Nanobody design against ribonucleotide reductase stimulatory protein

Target, ribonucleotide reductase stimulatory protein: MQLVYFSGTGVTKRIAWRFDGRSLKEYDGGEYVLLFPSYGAPGQGLIPQPVQRFLEKHSGNLRAVAGVGNVTFGPDFCRGAEQVARHYNVPLLAAIDVHAQRHELDKIKRFLEGEKVESILPGA

Starting nanobody, numbered sequentially: QVQLVESGGGLVQPGGSLRLSCAASGFTFSYHAMNWYRQVPGQGLEWVTSISYLGYTGYADSVKGRFTVSRDNPKSTVSLQMNSLKPEDTGVYYCMALIIRRTIERHWGQGTQVTVSS

In silico complex, binder last:
């Protein structure tokens, strides 16, 4: 299973590189995990516009989500990734605060390799 | 088993200072972001500040330059230094631990009252 990512500043791209991730425009079909920046900064939408447009067209193959954000930007840390996971009824694998921790990377890797991985969303 | 206990609240005059402390137990403190929120009379719960597990900080605009958050990982404590206090800072201040284990968990302390009044 492939990783598909969106990246604005390069932080998300560096995480995606560990999994041979493809950008939104490089996606060629098939089942995927979506990784995107979910900072929730004041005055910005929770979900980047390119991600919203991509999901409008390609949600059928979405299997899981992971978010990258920064807890110091306020209370909406990874709220966009949570919303996508709930809306499409897929697991949220990780909510990464800037630098991915080993256990977060391991969860994503296990899911991409076909393992069942529990969502970090409460009540999922 | 996760416990958060705030202390250091009280009554202070405008322009005064207070230092809040939050003692944490029941989890690996150094792995998790810590947060301060406040309940201001007549308003909802308001985010005040966060400190990441790496020690990076962020503040609400209303407190920038007046408040300083810090953490002491060996002692499992987070502190909030509040300077130049204003009447609008009056409220109940809560410590919150953002713990991501199996699920996203937000654990709250009991709160400590801060009253800024002449």
């Amino acid at each position: 299973m492939q990783l598909v990512y969106f990246s604005g500043t390069g932080v998300t791209k560096r995480i995606a590189w560990r999994f041979d991730g493809r950008s939104l425009k490089e996606y060629d079909g098939g089942e995927y995990v979506l990784l995107f920046p979910s900072y929730g900064a004041p005055g910005q939408g929770l979900i980047p516009q390119p991600v919203q447009r991509f999901l409008e067209k390609h949600s059928g193959n979405l299997r899981a989500v992971a978010g990258v954000g920064n807890v110091t930007f306020g209370p909406d840390f990874c709220r966009g990734a949570e919303q996508v996971a709930r809306h499409y009824n897929v697991p949220l694998l990780a909510a990464i605060d800037v630098h991915a921790q080993r256990h977060e990377l391991d969860k994503i890797k296990r899911f991409l390799e076909g393992e069942k991985v529990e969502s970090i969303l409460p009540g999922a | 088993q996760v416990q958060l206990v705030e202390s250091g609240g009280g009554l202070v005059q405008p322009g005064g200072s207070l230092r809040l402390s939050c003692a944490a137990s029941g989890f690996t403190f150094s792995y998790h972001a810590m947060n301060w929120y406040r309940q201001v009379p007549g308003q909802g719960l308001e985010w005040v500040t966060s400190i990441s597990y790496l020690g990076y900080t962020g503040y609400a605009d209303s407190v920038k330059g007046r408040f300083t958050v810090s953490r002491d990982n060996p002692k499992s404590t987070v502190s909030l230094q509040m300077n130049s206090l204003k009447p609008e800072d009056t409220g109940v201040y809560y410590c919150m631990a953002l713990i991501i284990r199996r699920t996203i968990e937000r654990h709250w302390g009991q709160g400590t009252q801060v009253t800024v009044s002449s």

All structures and effects here were computed, not measured in experiments.

1. The first candidate was G58->N + I104->L. Binder G58, in CDR2, grazed target T72, while I104, in CDR3, lay against target E82 and I120 and shared a backbone hydrogen bond with I120. The pair was predicted to destabilize the complex greatly. No reliable binding mode emerged, and neither replacement could be blamed alone.

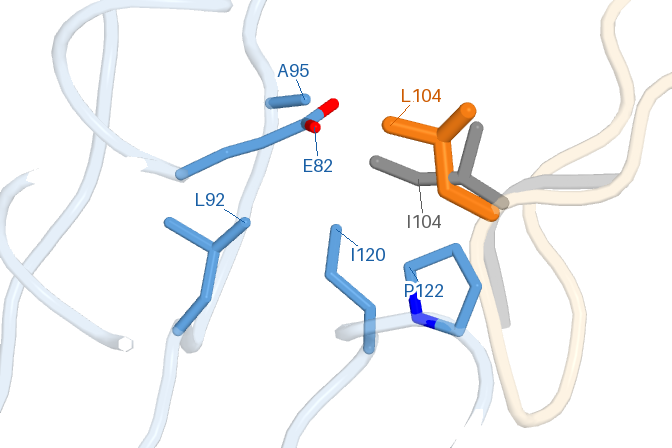
I104->L near target E82, L92 and I120, with the old side chain gray, the new one orange and target residues blue. Here and below, any dashes link polar atoms that lie close in one sampled model; the text goes by what most predictions agree on, which may be fewer bonds.

2. Y53->Q + I104->L combined the same CDR3 replacement with one at binder Y53, which contacted target Q101 and hydrogen-bonded to the backbone of target H99. A large destabilization was predicted. The nanobody could not be placed with confidence, leaving no contacts to explain why.

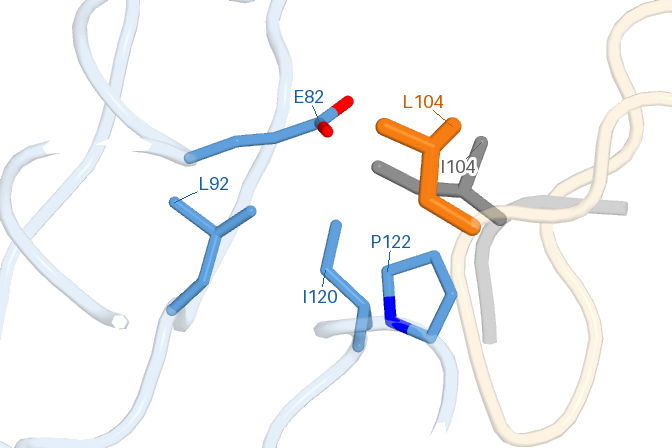
I104->L with target E82, L92, I120 and P122.

3. Next came A33->W + Y53->Q + G58->Q + R102->Y. Binder A33, in CDR1, rested on target V71, Y53 met target H99 and Q101, G58 grazed target T72, and R102 brushed target S119 and I120. These replacements were predicted to destabilize the complex severely. No dependable pose was found, perhaps because tryptophan and glutamine crowded sites that had held very small residues.

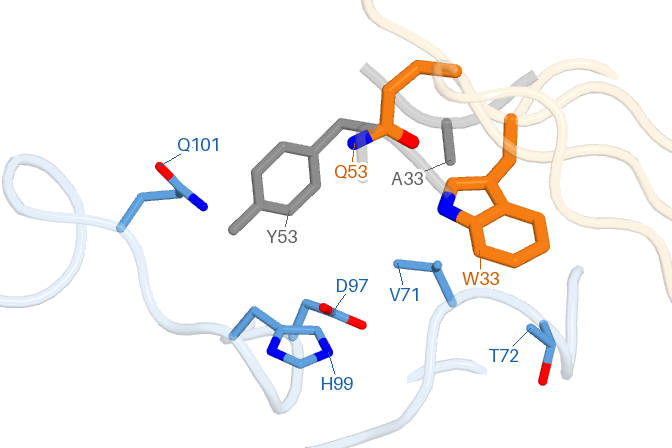
A33->W and Y53->Q with target V71, T72, D97, H99 and Q101.

4. In Y31->F + Y56->R + T57->Y + T103->Y, the original Y31 skimmed target Q101, Y56 and T57 skimmed target T72, and T103 lay on target I120, L121 and P122. This candidate was predicted to stabilize the complex and became the running best. R56 formed a salt bridge with target D97, hydrogen-bonded to N70 and contacted V98. Y103 hydrogen-bonded to target E118 and lay against E118, I120 and P122. F31 and Y57 touched little, and Y53 lost its bond to target H99. The new polar pairings were the likeliest source of the gain, though none was tested alone.

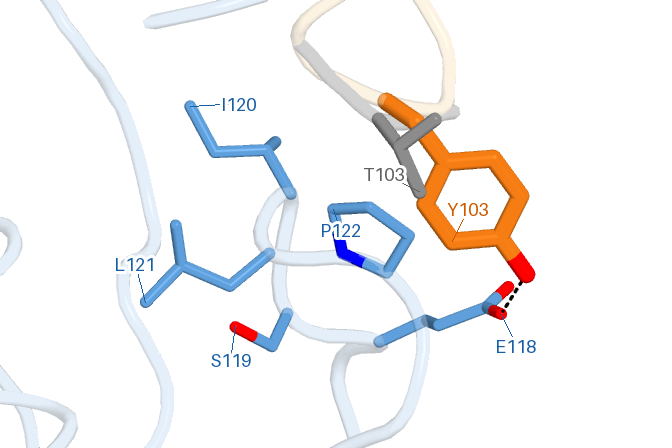
T103->Y along target E118 to P122.

5. F31->V + S52->G + G58->L + R106->N followed. Binder F31 had no lasting contact, S52 brushed target V71 and D97, and G58 grazed target T72. R106, in CDR3, formed a salt bridge with target E82 while sitting near the like-charged R79. The prediction was a much less stable complex, with no trustworthy pose. Losing the salt bridge may have contributed, as may the bulk at 58.

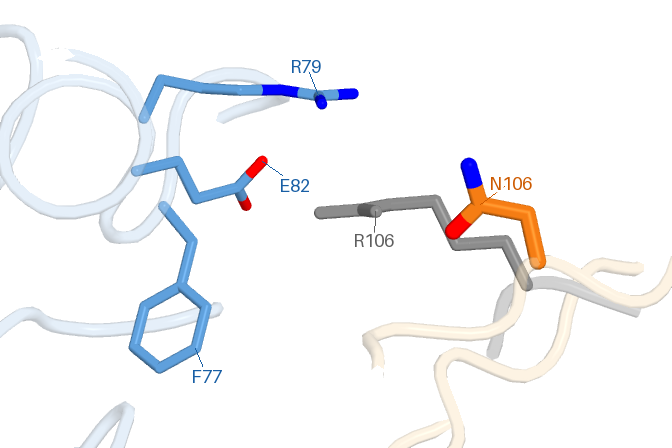
R106->N laid onto the earlier pose, with target F77, R79 and E82.

6. G58->A + Y103->R altered the glycine beside target T72 and the tyrosine that contacted target E118, I120 and P122. It was predicted to destabilize the complex. A58 settled against target T72 and I104 picked up P122, but R103 kept only I120. Despite its charge, arginine did not pair with target E118, so losing the ring and its hydrogen bond plausibly outweighed the additions.

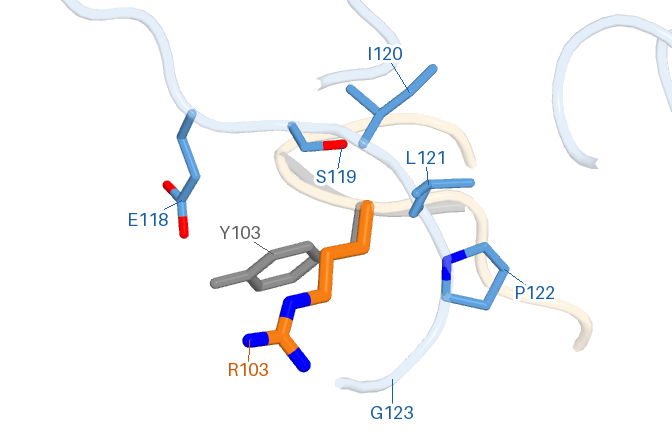
Y103->R along target E118 to G123.

7. The next candidate was Y53->E + R102->V + Y103->T + I104->L. In the running best, Y53 contacted target Q101, R102 formed a salt bridge with target E118, Y103 hydrogen-bonded to that same glutamate, and I104 met target E82 and I120. The complex was predicted to be strongly destabilized. E53 sat near the negative target D97, V102 and T103 both let go of E118, and L104 held only I120. Charge repulsion and the lost polar bonds probably added up.

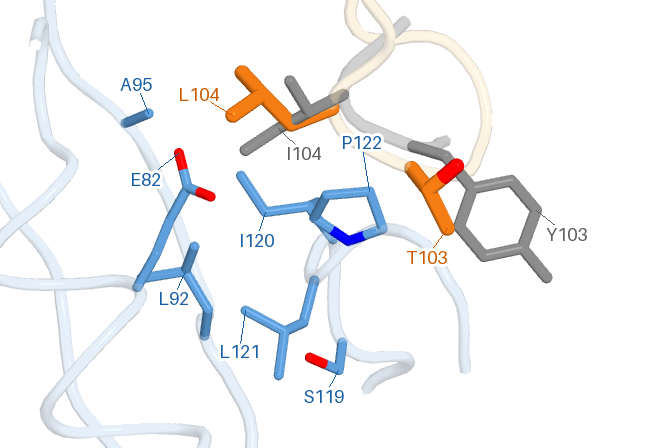
Y103->T and I104->L with target E82, L92 and S119 to P122.

8. Y53->S + R101->D replaced the tyrosine against target Q101 and a CDR3 arginine with no lasting contact. Predicted to stabilize the complex, this became the running best. S53 had no steady partner and D101 only brushed target I120. Elsewhere, binder I100 gained target F77 and R106 gained R79, while R56 lost V98 and I104 lost E82. The contacts did not clearly explain the improvement, though the loops may have settled more comfortably.

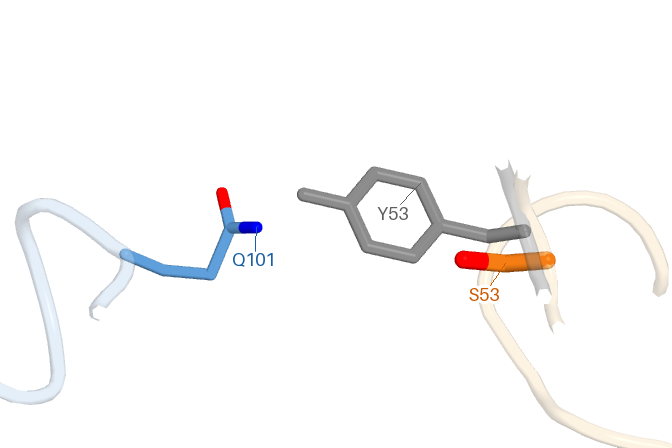
Y53->S beside target Q101.

9. With D101->L + R106->K, the outgoing aspartate grazed target I120, and the outgoing arginine lay against target R79 and paired with E82. Predicted stability was essentially unchanged, and the running best stayed. L101 made only glancing contacts and K106 no steady ones. Binder Y37 and S50 lost target P75 and V71, while R56 and I104 regained V98 and E82. These shifts may have cancelled, and the salt bridge at 106 appeared dispensable here.

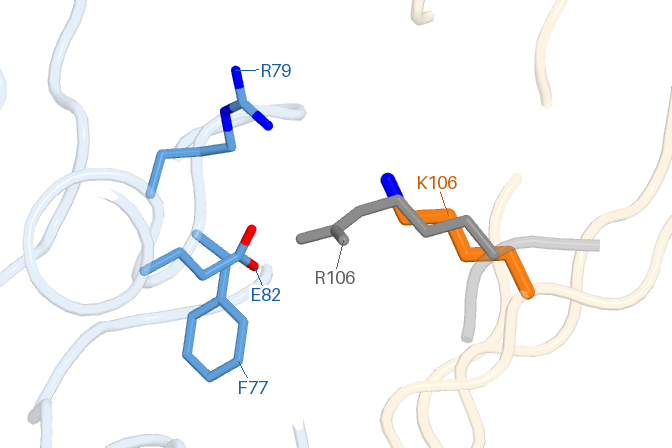
R106->K with target F77, R79 and E82.

10. R56->N + I100->P changed the arginine bonded to target N70 and D97 and the isoleucine resting on target F77. It was predicted to destabilize the complex sharply, and no credible pose remained. Asparagine cannot form the salt bridge, and proline may have distorted CDR3.

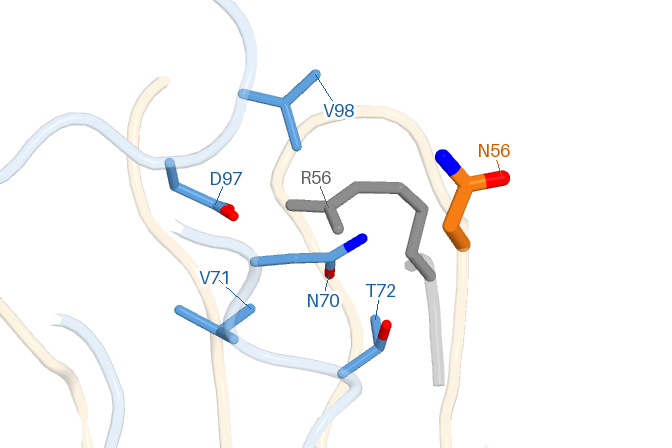
R56->N with target N70, V71, T72, D97 and V98.

11. G58->Q + R106->D returned to the glycine near target T72 and the arginine between target R79 and E82. A large loss of stability was predicted, without a reliable pose. Aspartate could have been repelled by target E82, but every candidate that enlarged position 58 had also fared poorly.

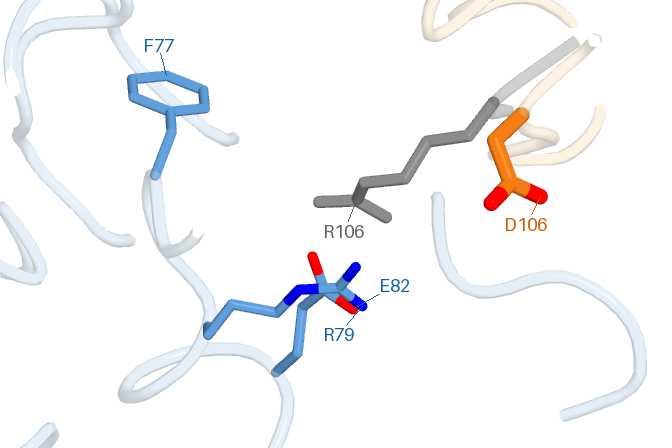
R106->D laid onto the earlier pose, with target F77, R79 and E82.

12. In S50->R + Y103->F, the CDR2 serine had hydrogen-bonded to the backbone of target V71, and the tyrosine had bonded to target E118 and contacted I120. The pair was predicted to destabilize the complex greatly. R50 bonded to the backbones of target V71 and G74 and reached P75. F103 kept its packing without the hydrogen bond, and binder L98 lost target F77. The contacts hardly explained so large a drop, although confining a bulky charged residue may have been costly.

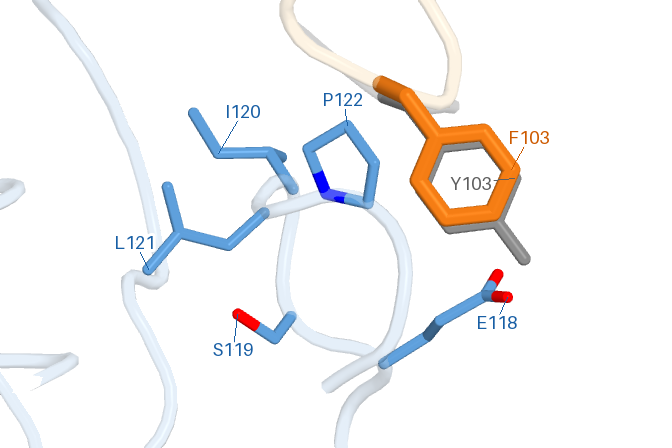
Y103->F along target E118 to P122.

13. R56->P + Y57->F replaced the partner of target N70 and D97 and its neighbor, which skimmed target T72. The modelled complex was heavily destabilized and had no settled pose. Proline, which removes the charge and constrains the backbone, seemed a likelier cause than the missing hydroxyl at 57.

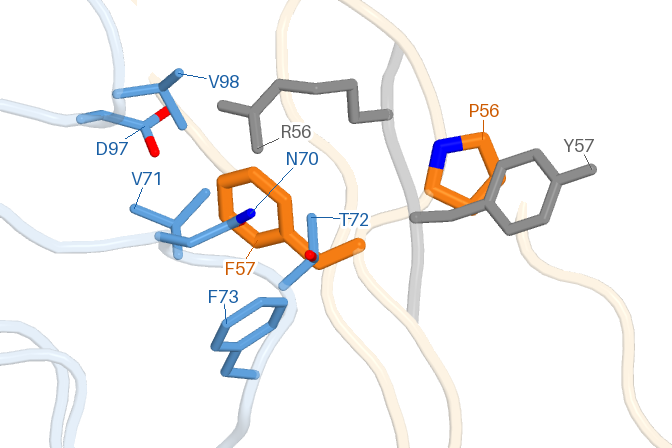
R56->P and Y57->F laid onto the earlier pose, with target N70 to F73, D97 and V98.

14. I100->A + D101->S + R102->L + Y103->Q rewrote a stretch of CDR3 in which I100 met target F77, D101 grazed target I120, and R102 and Y103 both bonded to target E118. This was predicted to destabilize the complex markedly. The backbone of S101 bonded to target K107 and Q103 contacted I120, but A100 and L102 made only faint contacts. Giving up hydrophobic bulk at 100 and both bonds to target E118 probably cost too much.

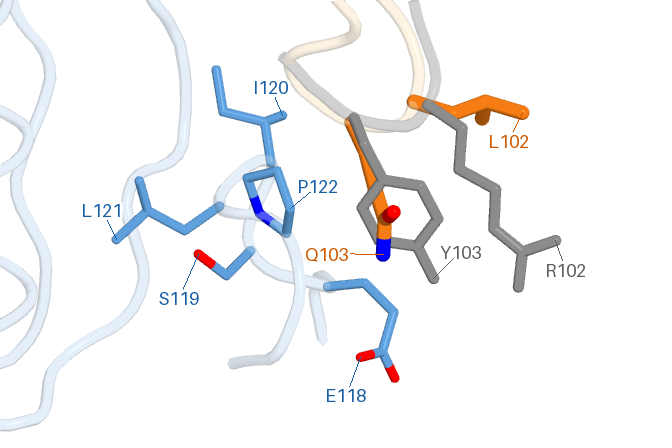
R102->L and Y103->Q along target E118 to P122.

15. R56->N + Y57->N + Y103->S + I104->F involved both CDR2 and CDR3. Binder R56 held target N70 and D97, Y57 skimmed T72, Y103 met E118 and I120, and I104 lay on I120 and L121. Severe destabilization was predicted, with no believable pose. Disturbing two anchoring regions together was the probable reason.

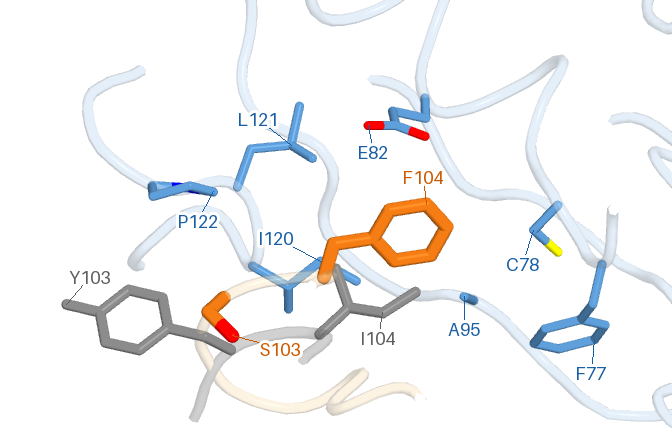
Y103->S and I104->F with target F77, E82, A95 and I120 to P122.

16. A33->L + I104->L changed the alanine on target V71 and the isoleucine that contacted target I120 and L121 and shared a backbone bond with I120. The candidate was predicted to stabilize the complex and became the running best. The pose shifted, with L33 spanning target V71 and F77, and L104 nestling among target E82, R86, L92 and I120, its backbone bonded to R86. Binder F31 gained target H103, and S52 gained V71 and a hydrogen bond to D97, while Y37, S50 and L98 lost contacts. Since I104->L had appeared in three poorer candidates, its value probably depended on the accompanying residues and the new pose.

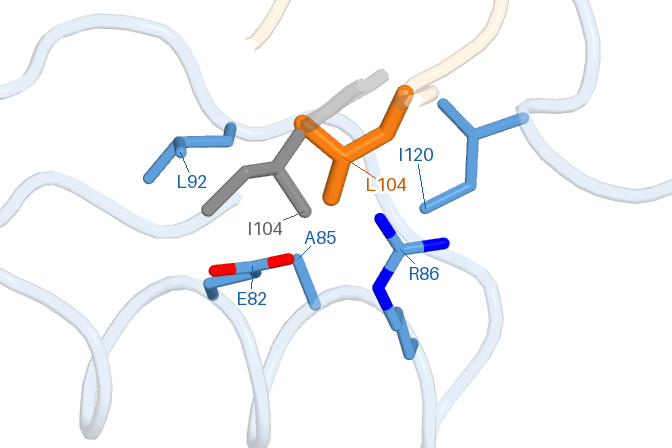
I104->L, with the old binder laid onto the new pose, among target E82, A85, R86, L92 and I120.

17. Y103->F + R106->P replaced a tyrosine now resting only on target I120 and an arginine paired with target E82, near R79 and R86. The complex was predicted to be far less stable, and no firm pose emerged. Because lysine had been tolerated at 106 without a salt bridge, backbone strain from proline was a plausible cause, though F103 could not be cleared.

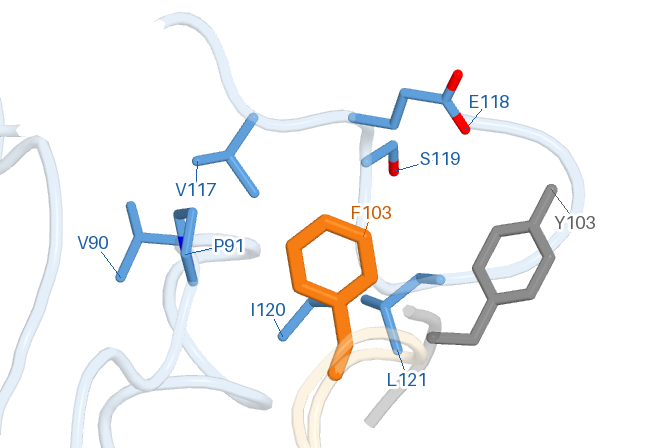
Y103->F laid onto the earlier pose, with target V90, P91 and V117 to L121.

18. S52->E + S53->D changed two CDR2 serines. S52 contacted target V71 and hydrogen-bonded to D97, and S53 hydrogen-bonded to target Q101. The replacements were predicted to destabilize the complex greatly, leaving no convincing pose. Two negative charges near target D97 were probably repelled, much as E53 may have been earlier.

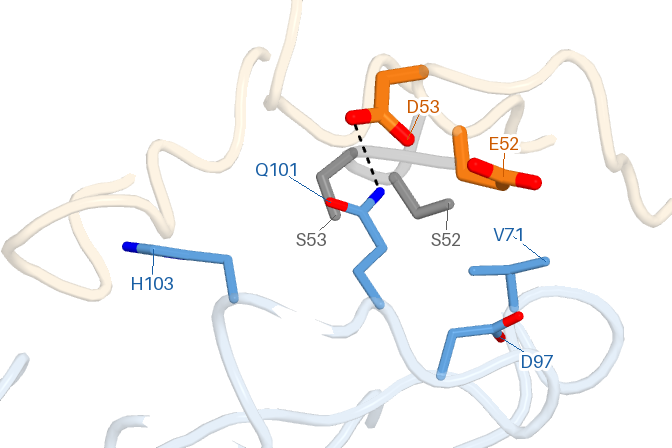
S52->E and S53->D with target V71, D97, Q101 and H103.

The overall best was candidate 16, carrying Y31->F + A33->L + Y53->S + Y56->R + T57->Y + R101->D + T103->Y + I104->L. Its complex was predicted to be far more stable than the starting one, with a confidently modelled interface.

Final nanobody: QVQLVESGGGLVQPGGSLRLSCAASGFTFSFHLMNWYRQVPGQGLEWVTSISSLGRYGYADSVKGRFTVSRDNPKSTVSLQMNSLKPEDTGVYYCMALIIDRYLERHWGQGTQVTVSS

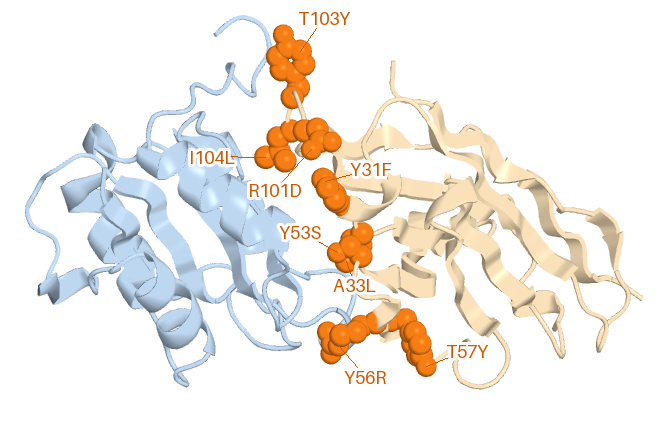
The final complex, with the target pale blue, the binder pale orange and side chains that differ from the start as orange spheres.

For this target, the predictions favor a positive residue and small polar ones around target D97: binder R56 paired with D97 and bonded to N70, while S52 and S53 bonded to D97 and Q101. They favor hydrophobic side chains around that patch, with binder L33 on target V71 and F77, framework W47 on G74 and P75, F31 on H103 and L54 on Q101. In CDR3, they favor aliphatic residues at 100 and 104 against target L92 and its neighbors, tyrosine at 103 on target I120, and a positive residue at 106 near target E82.

The predictions disfavor acidic residues at binder 52 and 53, losing R56, enlarging G58, arginine at 50, and proline at 56, 100 or 106. Every candidate changed several residues at once, so these preferences are inferred from combinations.